# A minibinder for a TetR family regulator, one mutation at a time

The starting design is a 64-residue helical minibinder directed at a TetR family transcriptional regulator from Actinomycetes.

Target sequence: MRADARRNYERLLTAAAAAFAEHGADDVSLEEIARRAGVGIGTLYRHFPARQALLEAVYVGQVEALSARARELMSSEAPAEALTEWLRALVAFGSTKRNLSAALVQTLGKDSEVMSRCGSMMREAAAGLLERAQQAGVVRADLQGTDLLRLMHGMILASDWAQGDSAQADRILSMVMHGLLSPPGREGSSR

Starting binder sequence: SSIPKLIAAAVYAAIEYAIENGGSKEDVKDFIKSFVDEAKKEFSPEEVDELTKQLDELFKKFFS

The predicted pose of the binder on its target:
């Protein structure tokens, strides 16, 4: 791919991600995304022949960013804080990621190659950070990474419905983290 | 599993905020129905049953 074509591709992804976050995936036109990116609509269609292709690329990009963030946080000296920061990043993508996921499942199926790969990346990220915090004894031992993702999905749904600001979302996350930091039924924190 | 209870705590905070900002009893009822439908996609039938019980108790708490 030529350097100017790669630059246009990345501009389109950045503009699409921002537009979907502001307005929802269903409420923004491809023409608006092209305009935001500073590229022609023809250039957009050359990179993304259909709306579906653009939605997929944005979703995969979000999952890759969250996976990369988890890898960075694995070197932190504070496992509970690392887990919390990753969950905050997940909440920040929140409704956009959920809406894109729902749209893609509708057209590709939940067992498609793309959805399966992205699901595996998210499960690995969550499991790695959670297991590290559990081994350090600072998070309860009775949860798996998939439990954590299901909990966060529920939290994001509740937060979106309430239409609270980022401070309200942070408060809800803090309450959930408090429930995670107390290991059930163990003497001390080492199990 | 304590997952339904943790989710219910988040839902409690969301309902409290929505009521403070003008949310109606019908809005909360519709939300709980939608929330349970979404949870069925990710949770076992046993977990959904427990979540439904928790959310029904929350509804009564706010509107009894």
């Amino acid at each position: 791919m030529r350097a100017d074509a790669r630059r246009n591709y990345e501009r389109l992804l950045t503009a699409a991600a921002a537009a979907f976050a502001e307005h929802g995936a269903d409420d923004v036109s491809l023409e608006e995304i092209a305009r935001r990116a500073g590229v022609g609509i023809g250039t957009l269609y050359r990179h993304f022949p259909a709306r579906q292709a653009l939605l997929e690329a944005v979703y995969v990009g979000q999952v890759e960013a969250l996976s990369a963030r988890a890898r960075e946080l694995m070197s932190s000296e504070a496992p509970a804080e690392a887990l919390t920061e990753w969950l905050r990043a997940l909440v920040a993508f929140g409704s956009t990621k959920r809406n894109l996921s729902a749209a893609l499942v509708q057209t590709l199926g939940k067992d498609s190659e793309v959805m399966s790969r992205c699901g595996s990346m998210m499960r690995e990220a969550a499991a790695g950070l959670l297991e590290r915090a559990q081994q350090a004894g600072v998070v309860r031992a009775d949860l798996q990474g998939t439990d954590l993702l299901r909990l966060m999905h529920g939290m994001i749904l509740a937060s979106d419905w309430a239409q609270g600001d980022s401070a309200q979302a942070d408060r809800i996350l803090s309450m959930v983290m408090h429930g995670l930091l107390s290991p059930p039924g163990r003497e001390g924190s080492s199990r | 599993s304590s997952i339904p209870k943790l989710i219910a705590a988040a839902v409690y905070a969301a309902i409290e905020y929505a009521i403070e900002n003008g949310g109606s009893k019908e809005d909360v009822k519709d939300f709980i129905k939608s929330f349970v439908d979404e949870a069925k996609k990710e949770f076992s039938p046993e977990e959904v049953d427990e979540l439904t019980k928790q959310l029904d108790e929350l509804f009564k708490k706010f509107f009894s």

All structures described here are computer models of the two proteins together, and every binding outcome is a prediction drawn from them, not a measurement.

The binder lays its first two helices against a mostly helical stretch of the target, from Arg140 to Leu180. Its first helix runs past the target's Leu151, Met155, Ala158 and Met175, while its second covers Gly154 and Leu157. Both meet the target's Trp161.

Each variant carries one mutation in the binder and is compared with the template, meaning the best design so far. At first, that is the starting design.

## p.Glu42Leu

Glu42, in the binder's second helix, only grazes the target's Arg150 and His153. What does leucine do there?

Computed binding stays about level. Leu42 rests against His153, but the added nonpolar contact may merely offset the loss of a negative charge near Arg150. The template keeps its glutamate.

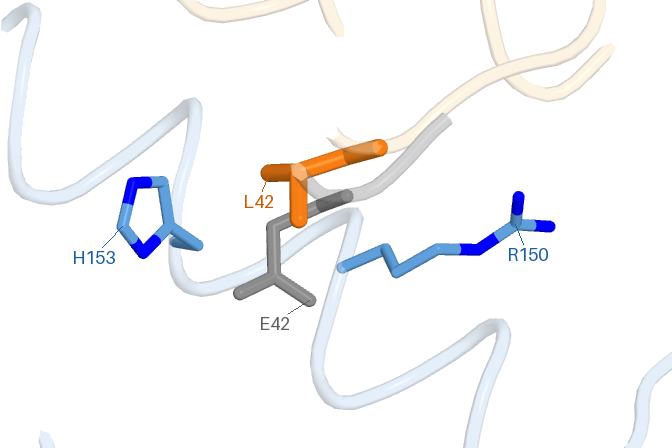
The p.Glu42Leu site beside target Arg150 and His153, with the old side chain in gray, the new one in orange and target residues in blue. These views use one predicted model apiece and draw its polar contacts as dashes; some don't hold up in repeat predictions, and the text doesn't count them.

## p.Phe35Pro

Phe35, also in the second helix, lies over the target's Gly154 and Leu157. How does proline fare in its place?

The variant is predicted to bind more weakly and is set aside. The model cannot place it reliably, so its contacts are unknown. Proline removes a broad aromatic surface and lacks the backbone NH that a helix needs, and either could be responsible.

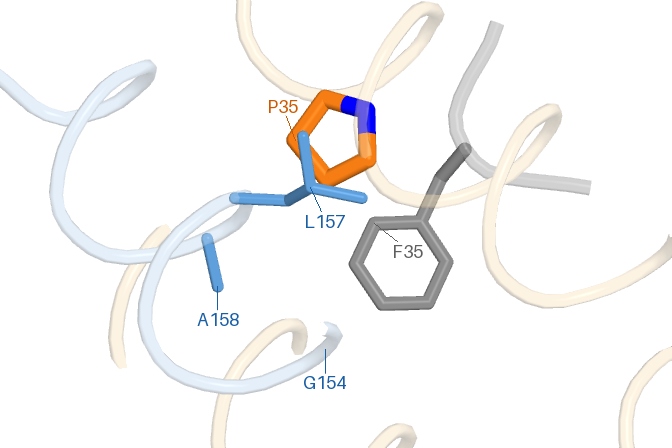
The p.Phe35Pro variant laid onto the template's pose, near target Gly154, Leu157 and Ala158.

## p.Ile7Lys

In the binder's first helix, Ile7 leans on the target's Leu151. What happens when it becomes lysine?

This mutation is predicted to diminish binding, and Ile7 stays. No dependable arrangement of the complex emerges. A plausible reason is that lysine brings a charge to a nonpolar contact, close to the target's likewise positive Arg150.

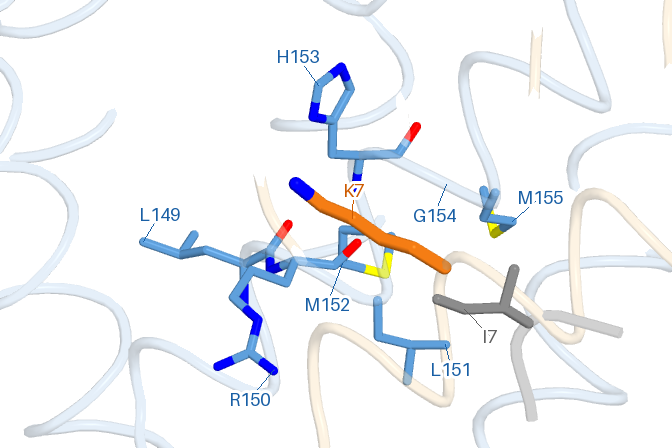
The p.Ile7Lys variant laid onto the template's pose, with target residues including Arg150, Leu151 and Gly154.

## p.Ala14Thr

The methyl group of Ala14, in the first helix, meets the target's Ala158. What is the effect of threonine?

Computed binding goes down, so the template is unchanged. The variant's position on the target is uncertain. Two facing alanines suggest a close approach, where a branched side chain with a hydroxyl group may be hard to accommodate.

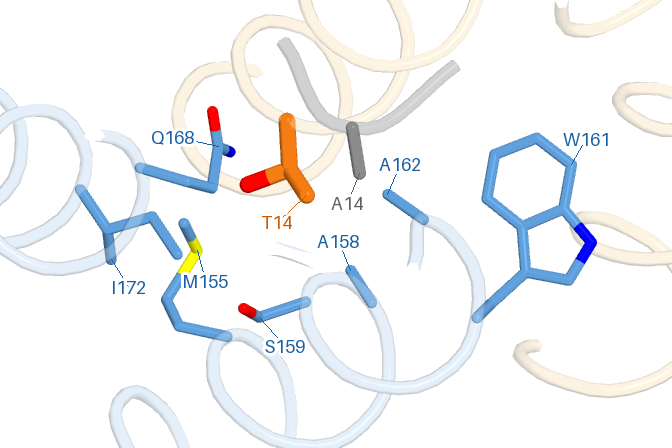
The p.Ala14Thr site among target residues including Met155, Ala158 and Ile172.

## p.Ile3Met

Near the start of the first helix, Ile3 touches the target's Leu143 and Asp147. How does methionine compare?

It is predicted to bind worse and is not kept. With no trustworthy model of this complex, contacts cannot explain the result. Both residues are hydrophobic, so isoleucine's compact, branched shape may matter here.

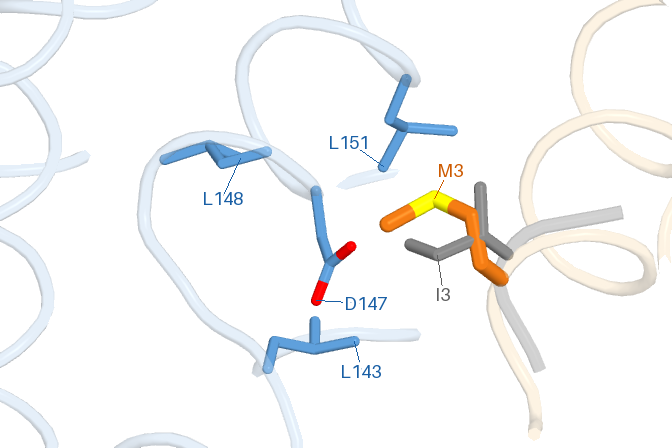
The p.Ile3Met site with target Leu143, Asp147, Leu148 and Leu151.

## p.Glu47Tyr

Glu47 sits in the binder's third helix, just within reach of the target's Arg150. What follows from putting tyrosine there?

The change is predicted to destabilize the complex, and the glutamate remains. How the variant would dock is unresolved. Opposite charges attract even without close contact, so Glu47 may contribute more than its light touch suggests.

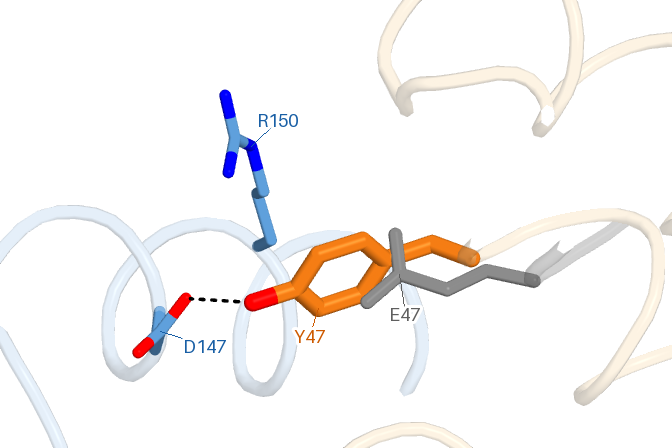
The p.Glu47Tyr site near target Asp147 and Arg150.

## p.Ala13Leu

Ala13, in the first helix, contacts the target's Met175. What does the longer side chain of leucine bring?

It is predicted to boost binding greatly, and this variant becomes the template. Leu13 lies against both Ile172 and Met175, and a backbone hydrogen bond links it to the target's Gln168. The binder's Ala9 now reaches Met175 too. Leucine probably fills hydrophobic space that alanine leaves empty, seating this part of the helix more snugly.

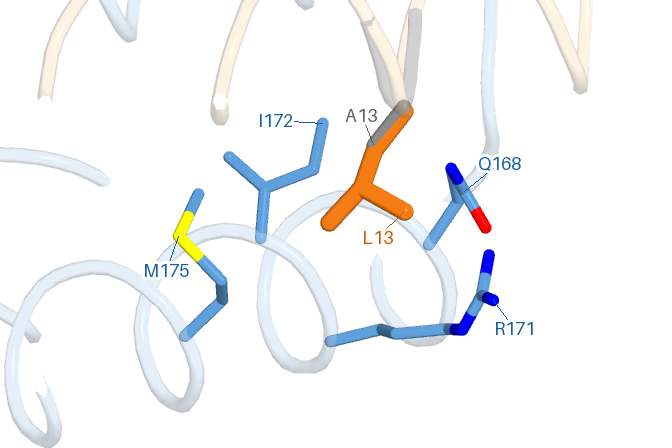
The p.Ala13Leu site with target Gln168, Arg171, Ile172 and Met175.

## p.Phe35Arg

The aromatic ring of the binder's Phe35 covers the target's Gly154 and Leu157. How does arginine do in that role?

This variant is predicted to bind far worse and is dropped. It has no credible placement on the target. Arginine suits a helix, unlike proline, so the two results together point to the ring itself. Glycine's lack of a side chain leaves a shallow surface that phenylalanine probably covers well.

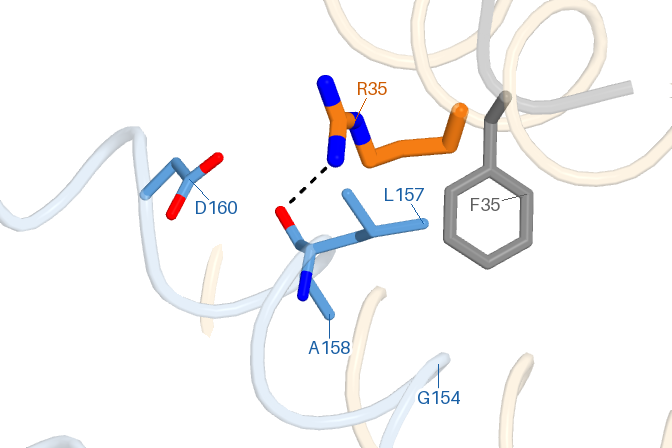
The p.Phe35Arg site near target Gly154, Leu157, Ala158 and Asp160.

## p.Gly23Lys

Gly23, in the loop between the binder's first two helices, has no lasting contact with the target. What changes with lysine?

Computed binding goes up, and Lys23 joins Leu13 in the template. The new side chain lies against the target's Trp161, and elsewhere the binder's Glu42 settles against Arg150. Lysine's long hydrocarbon stem can cover an aromatic ring while its charged tip stays in water, which may explain the gain.

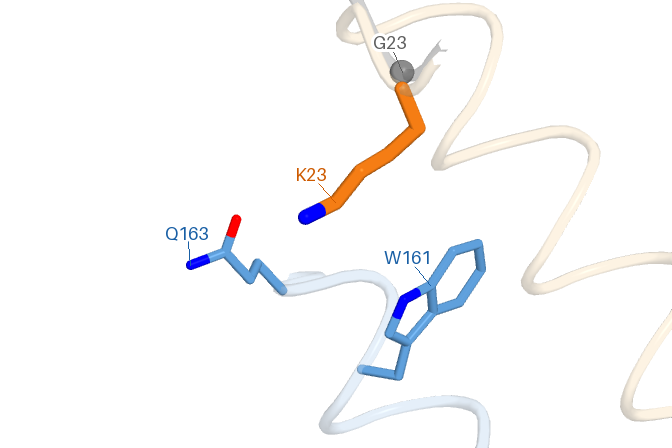
The p.Gly23Lys site beside target Trp161 and Gln163.

## p.Ile7Met

The binder's Ile7 still rests on the target's Leu151. What does methionine make of this position?

The variant is predicted to bind more tightly and takes over as the template. Met7 keeps the Leu151 contact and extends to the target's Gly154. Like lysine it is long and flexible, but it is uncharged, which likely lets it spread over this nonpolar surface without the cost of burying a charge.

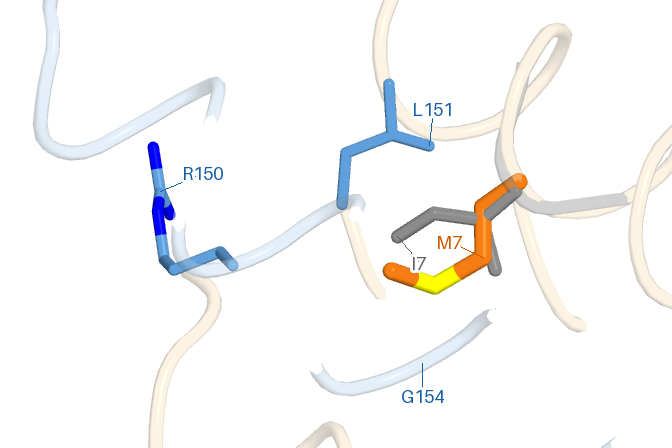
The p.Ile7Met site with target Arg150, Leu151 and Gly154.

## p.Ala14Gly

The binder's Ala14 faces the target's Ala158. What if its methyl group is removed?

Removing it is predicted to diminish binding, so alanine is retained. Gly14 only skims the target's Ala158, Trp161, Ala162, Gln168 and Ile172, although the binder's Tyr17 picks up contact with Ala162. Glycine probably leaves a small gap and also makes the helix less stable.

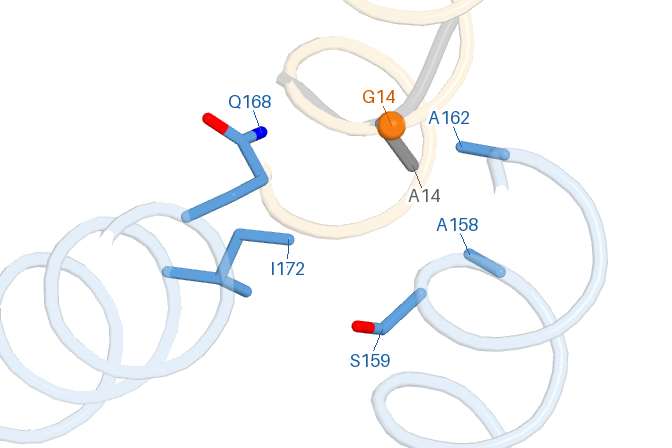
The p.Ala14Gly site among target residues including Ala158, Ala162 and Ile172.

## p.Ala14Ile

And what if the binder's Ala14, resting on the target's Ala158, becomes isoleucine?

Computed binding goes down sharply, and the mutation is discarded. Ile14 reaches the target's Met155 and Ile172 as well as Ala158, but Met7 loses Gly154 and the backbone hydrogen bond between Leu13 and Gln168 disappears. The extra bulk seems to wedge the helix away from the target. Taken with threonine and glycine, this suggests a space sized for a methyl group.

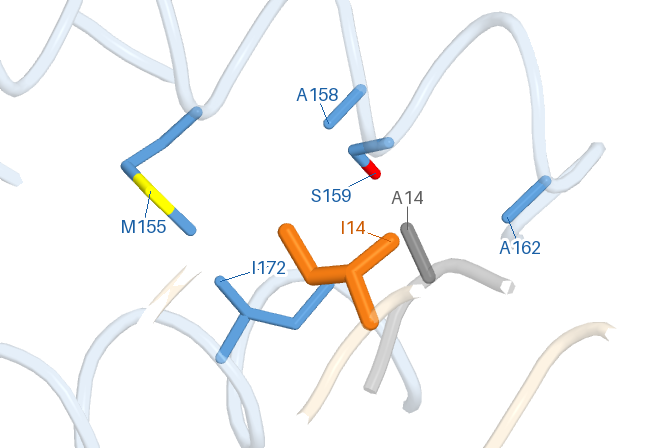
The p.Ala14Ile site among target residues including Met155, Ala158 and Ile172.

## p.Ala10Ile

One helical turn earlier, the binder's Ala10 touches the target's Met155. How does the same swap play out here?

The variant is predicted to bind about as well as the template, which keeps Ala10. Ile10 adds the target's Leu151, Ile172, Met175 and Val176 to the Met155 contact. There appears to be room for it, but the contacts do not explain why this wider reach brings no gain.

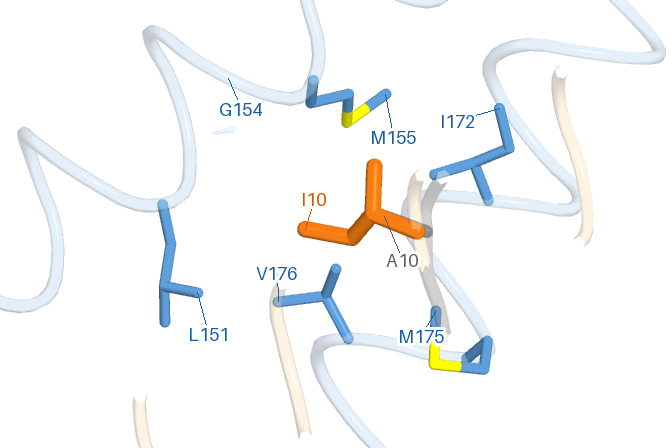
The p.Ala10Ile site with target residues including Leu151, Met155, Ile172, Met175 and Val176.

## p.Met7Leu

The binder's Met7 spans the target's Leu151 and Gly154. What difference does leucine make?

Computed binding hardly moves, and Met7 stays. Leu7 touches the same target residues. Methionine and leucine are both nonpolar and, unlike isoleucine, unbranched at the carbon next to the backbone, which may help them reach Gly154.

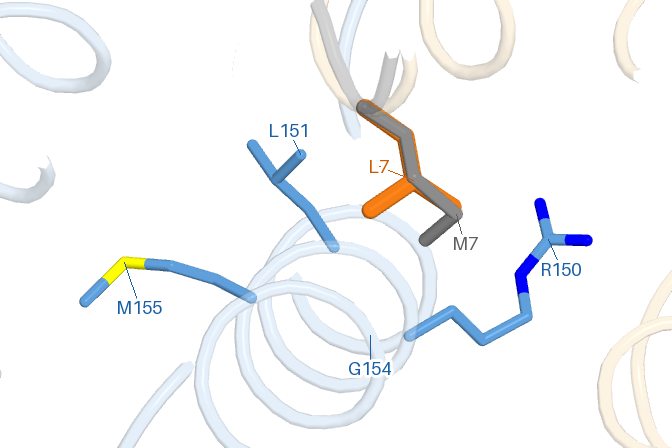
The p.Met7Leu site with target Arg150, Leu151, Gly154 and Met155.

## p.Ile15Val

Ile15, in the binder's first helix, sits against the target's Trp161. What comes of shortening it to valine?

Predicted binding is essentially unchanged, so the template keeps Ile15. Val15 still meets Trp161, suggesting that isoleucine's additional carbon contributes little.

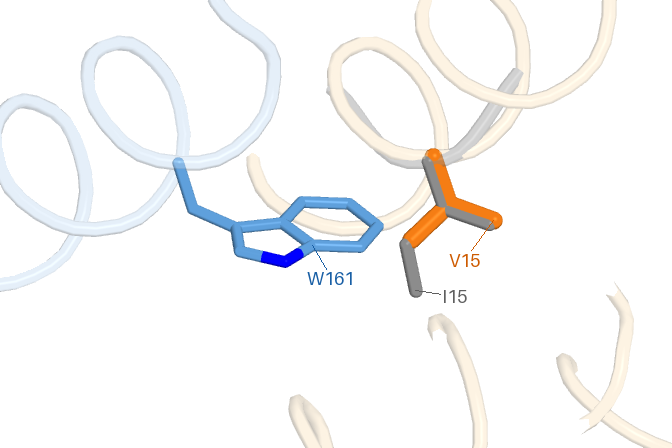
The p.Ile15Val site beside target Trp161.

## The final design

The best design overall carries p.Ile7Met, p.Ala13Leu and p.Gly23Lys, and it is predicted to bind far better than the starting design.

Final binder sequence: SSIPKLMAAAVYLAIEYAIENGKSKEDVKDFIKSFVDEAKKEFSPEEVDELTKQLDELFKKFFS

Its interface is modeled with confidence, with polar contacts bordering a hydrophobic center. The binder's Ser2 hydrogen-bonds to the target's Arg140, and Glu42 to Arg150 and His153. The binder's Glu16 and Glu47 form salt bridges with Arg171 and Arg150, respectively.

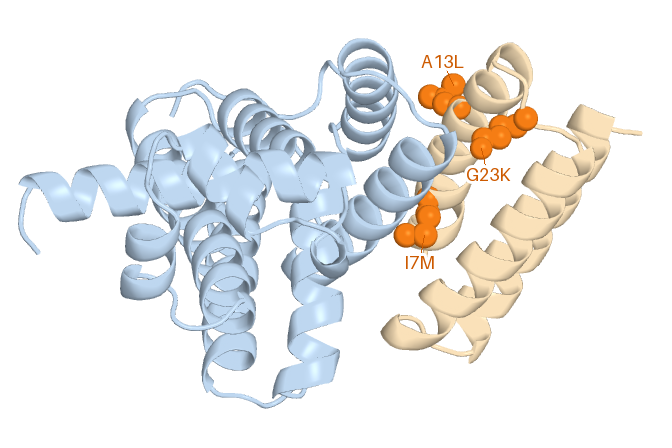
The whole final complex, with the target in pale blue, the binder in pale orange and the side chains that differ from the start as orange spheres.

## What this target wants from a binder

The predictions favor a first helix whose nonpolar side chains are sized to each spot. Binder position 13 gains most, with leucine against the target's Ile172 and Met175. Position 7 suits methionine or leucine over Leu151 and Gly154, and position 3 prefers isoleucine to methionine. Position 14 does best with alanine opposite Ala158, while position 10 accepts alanine or isoleucine.

Beyond that helix, the models favor phenylalanine at binder position 35 over the target's Gly154 and Leu157, and glutamate at position 47 near Arg150. The target's Trp161 is a hub for the binder's Ile15, Ala18, Val28 and Phe31, with valine serving equally at position 15 and lysine at position 23 adding further cover.

The predictions argue against lysine at position 7, proline or arginine at 35, tyrosine at 47, and either enlarging or removing the methyl group at 14. Touching more of the target is not enough in itself, and added bulk appears to help only where it leaves neighboring contacts intact.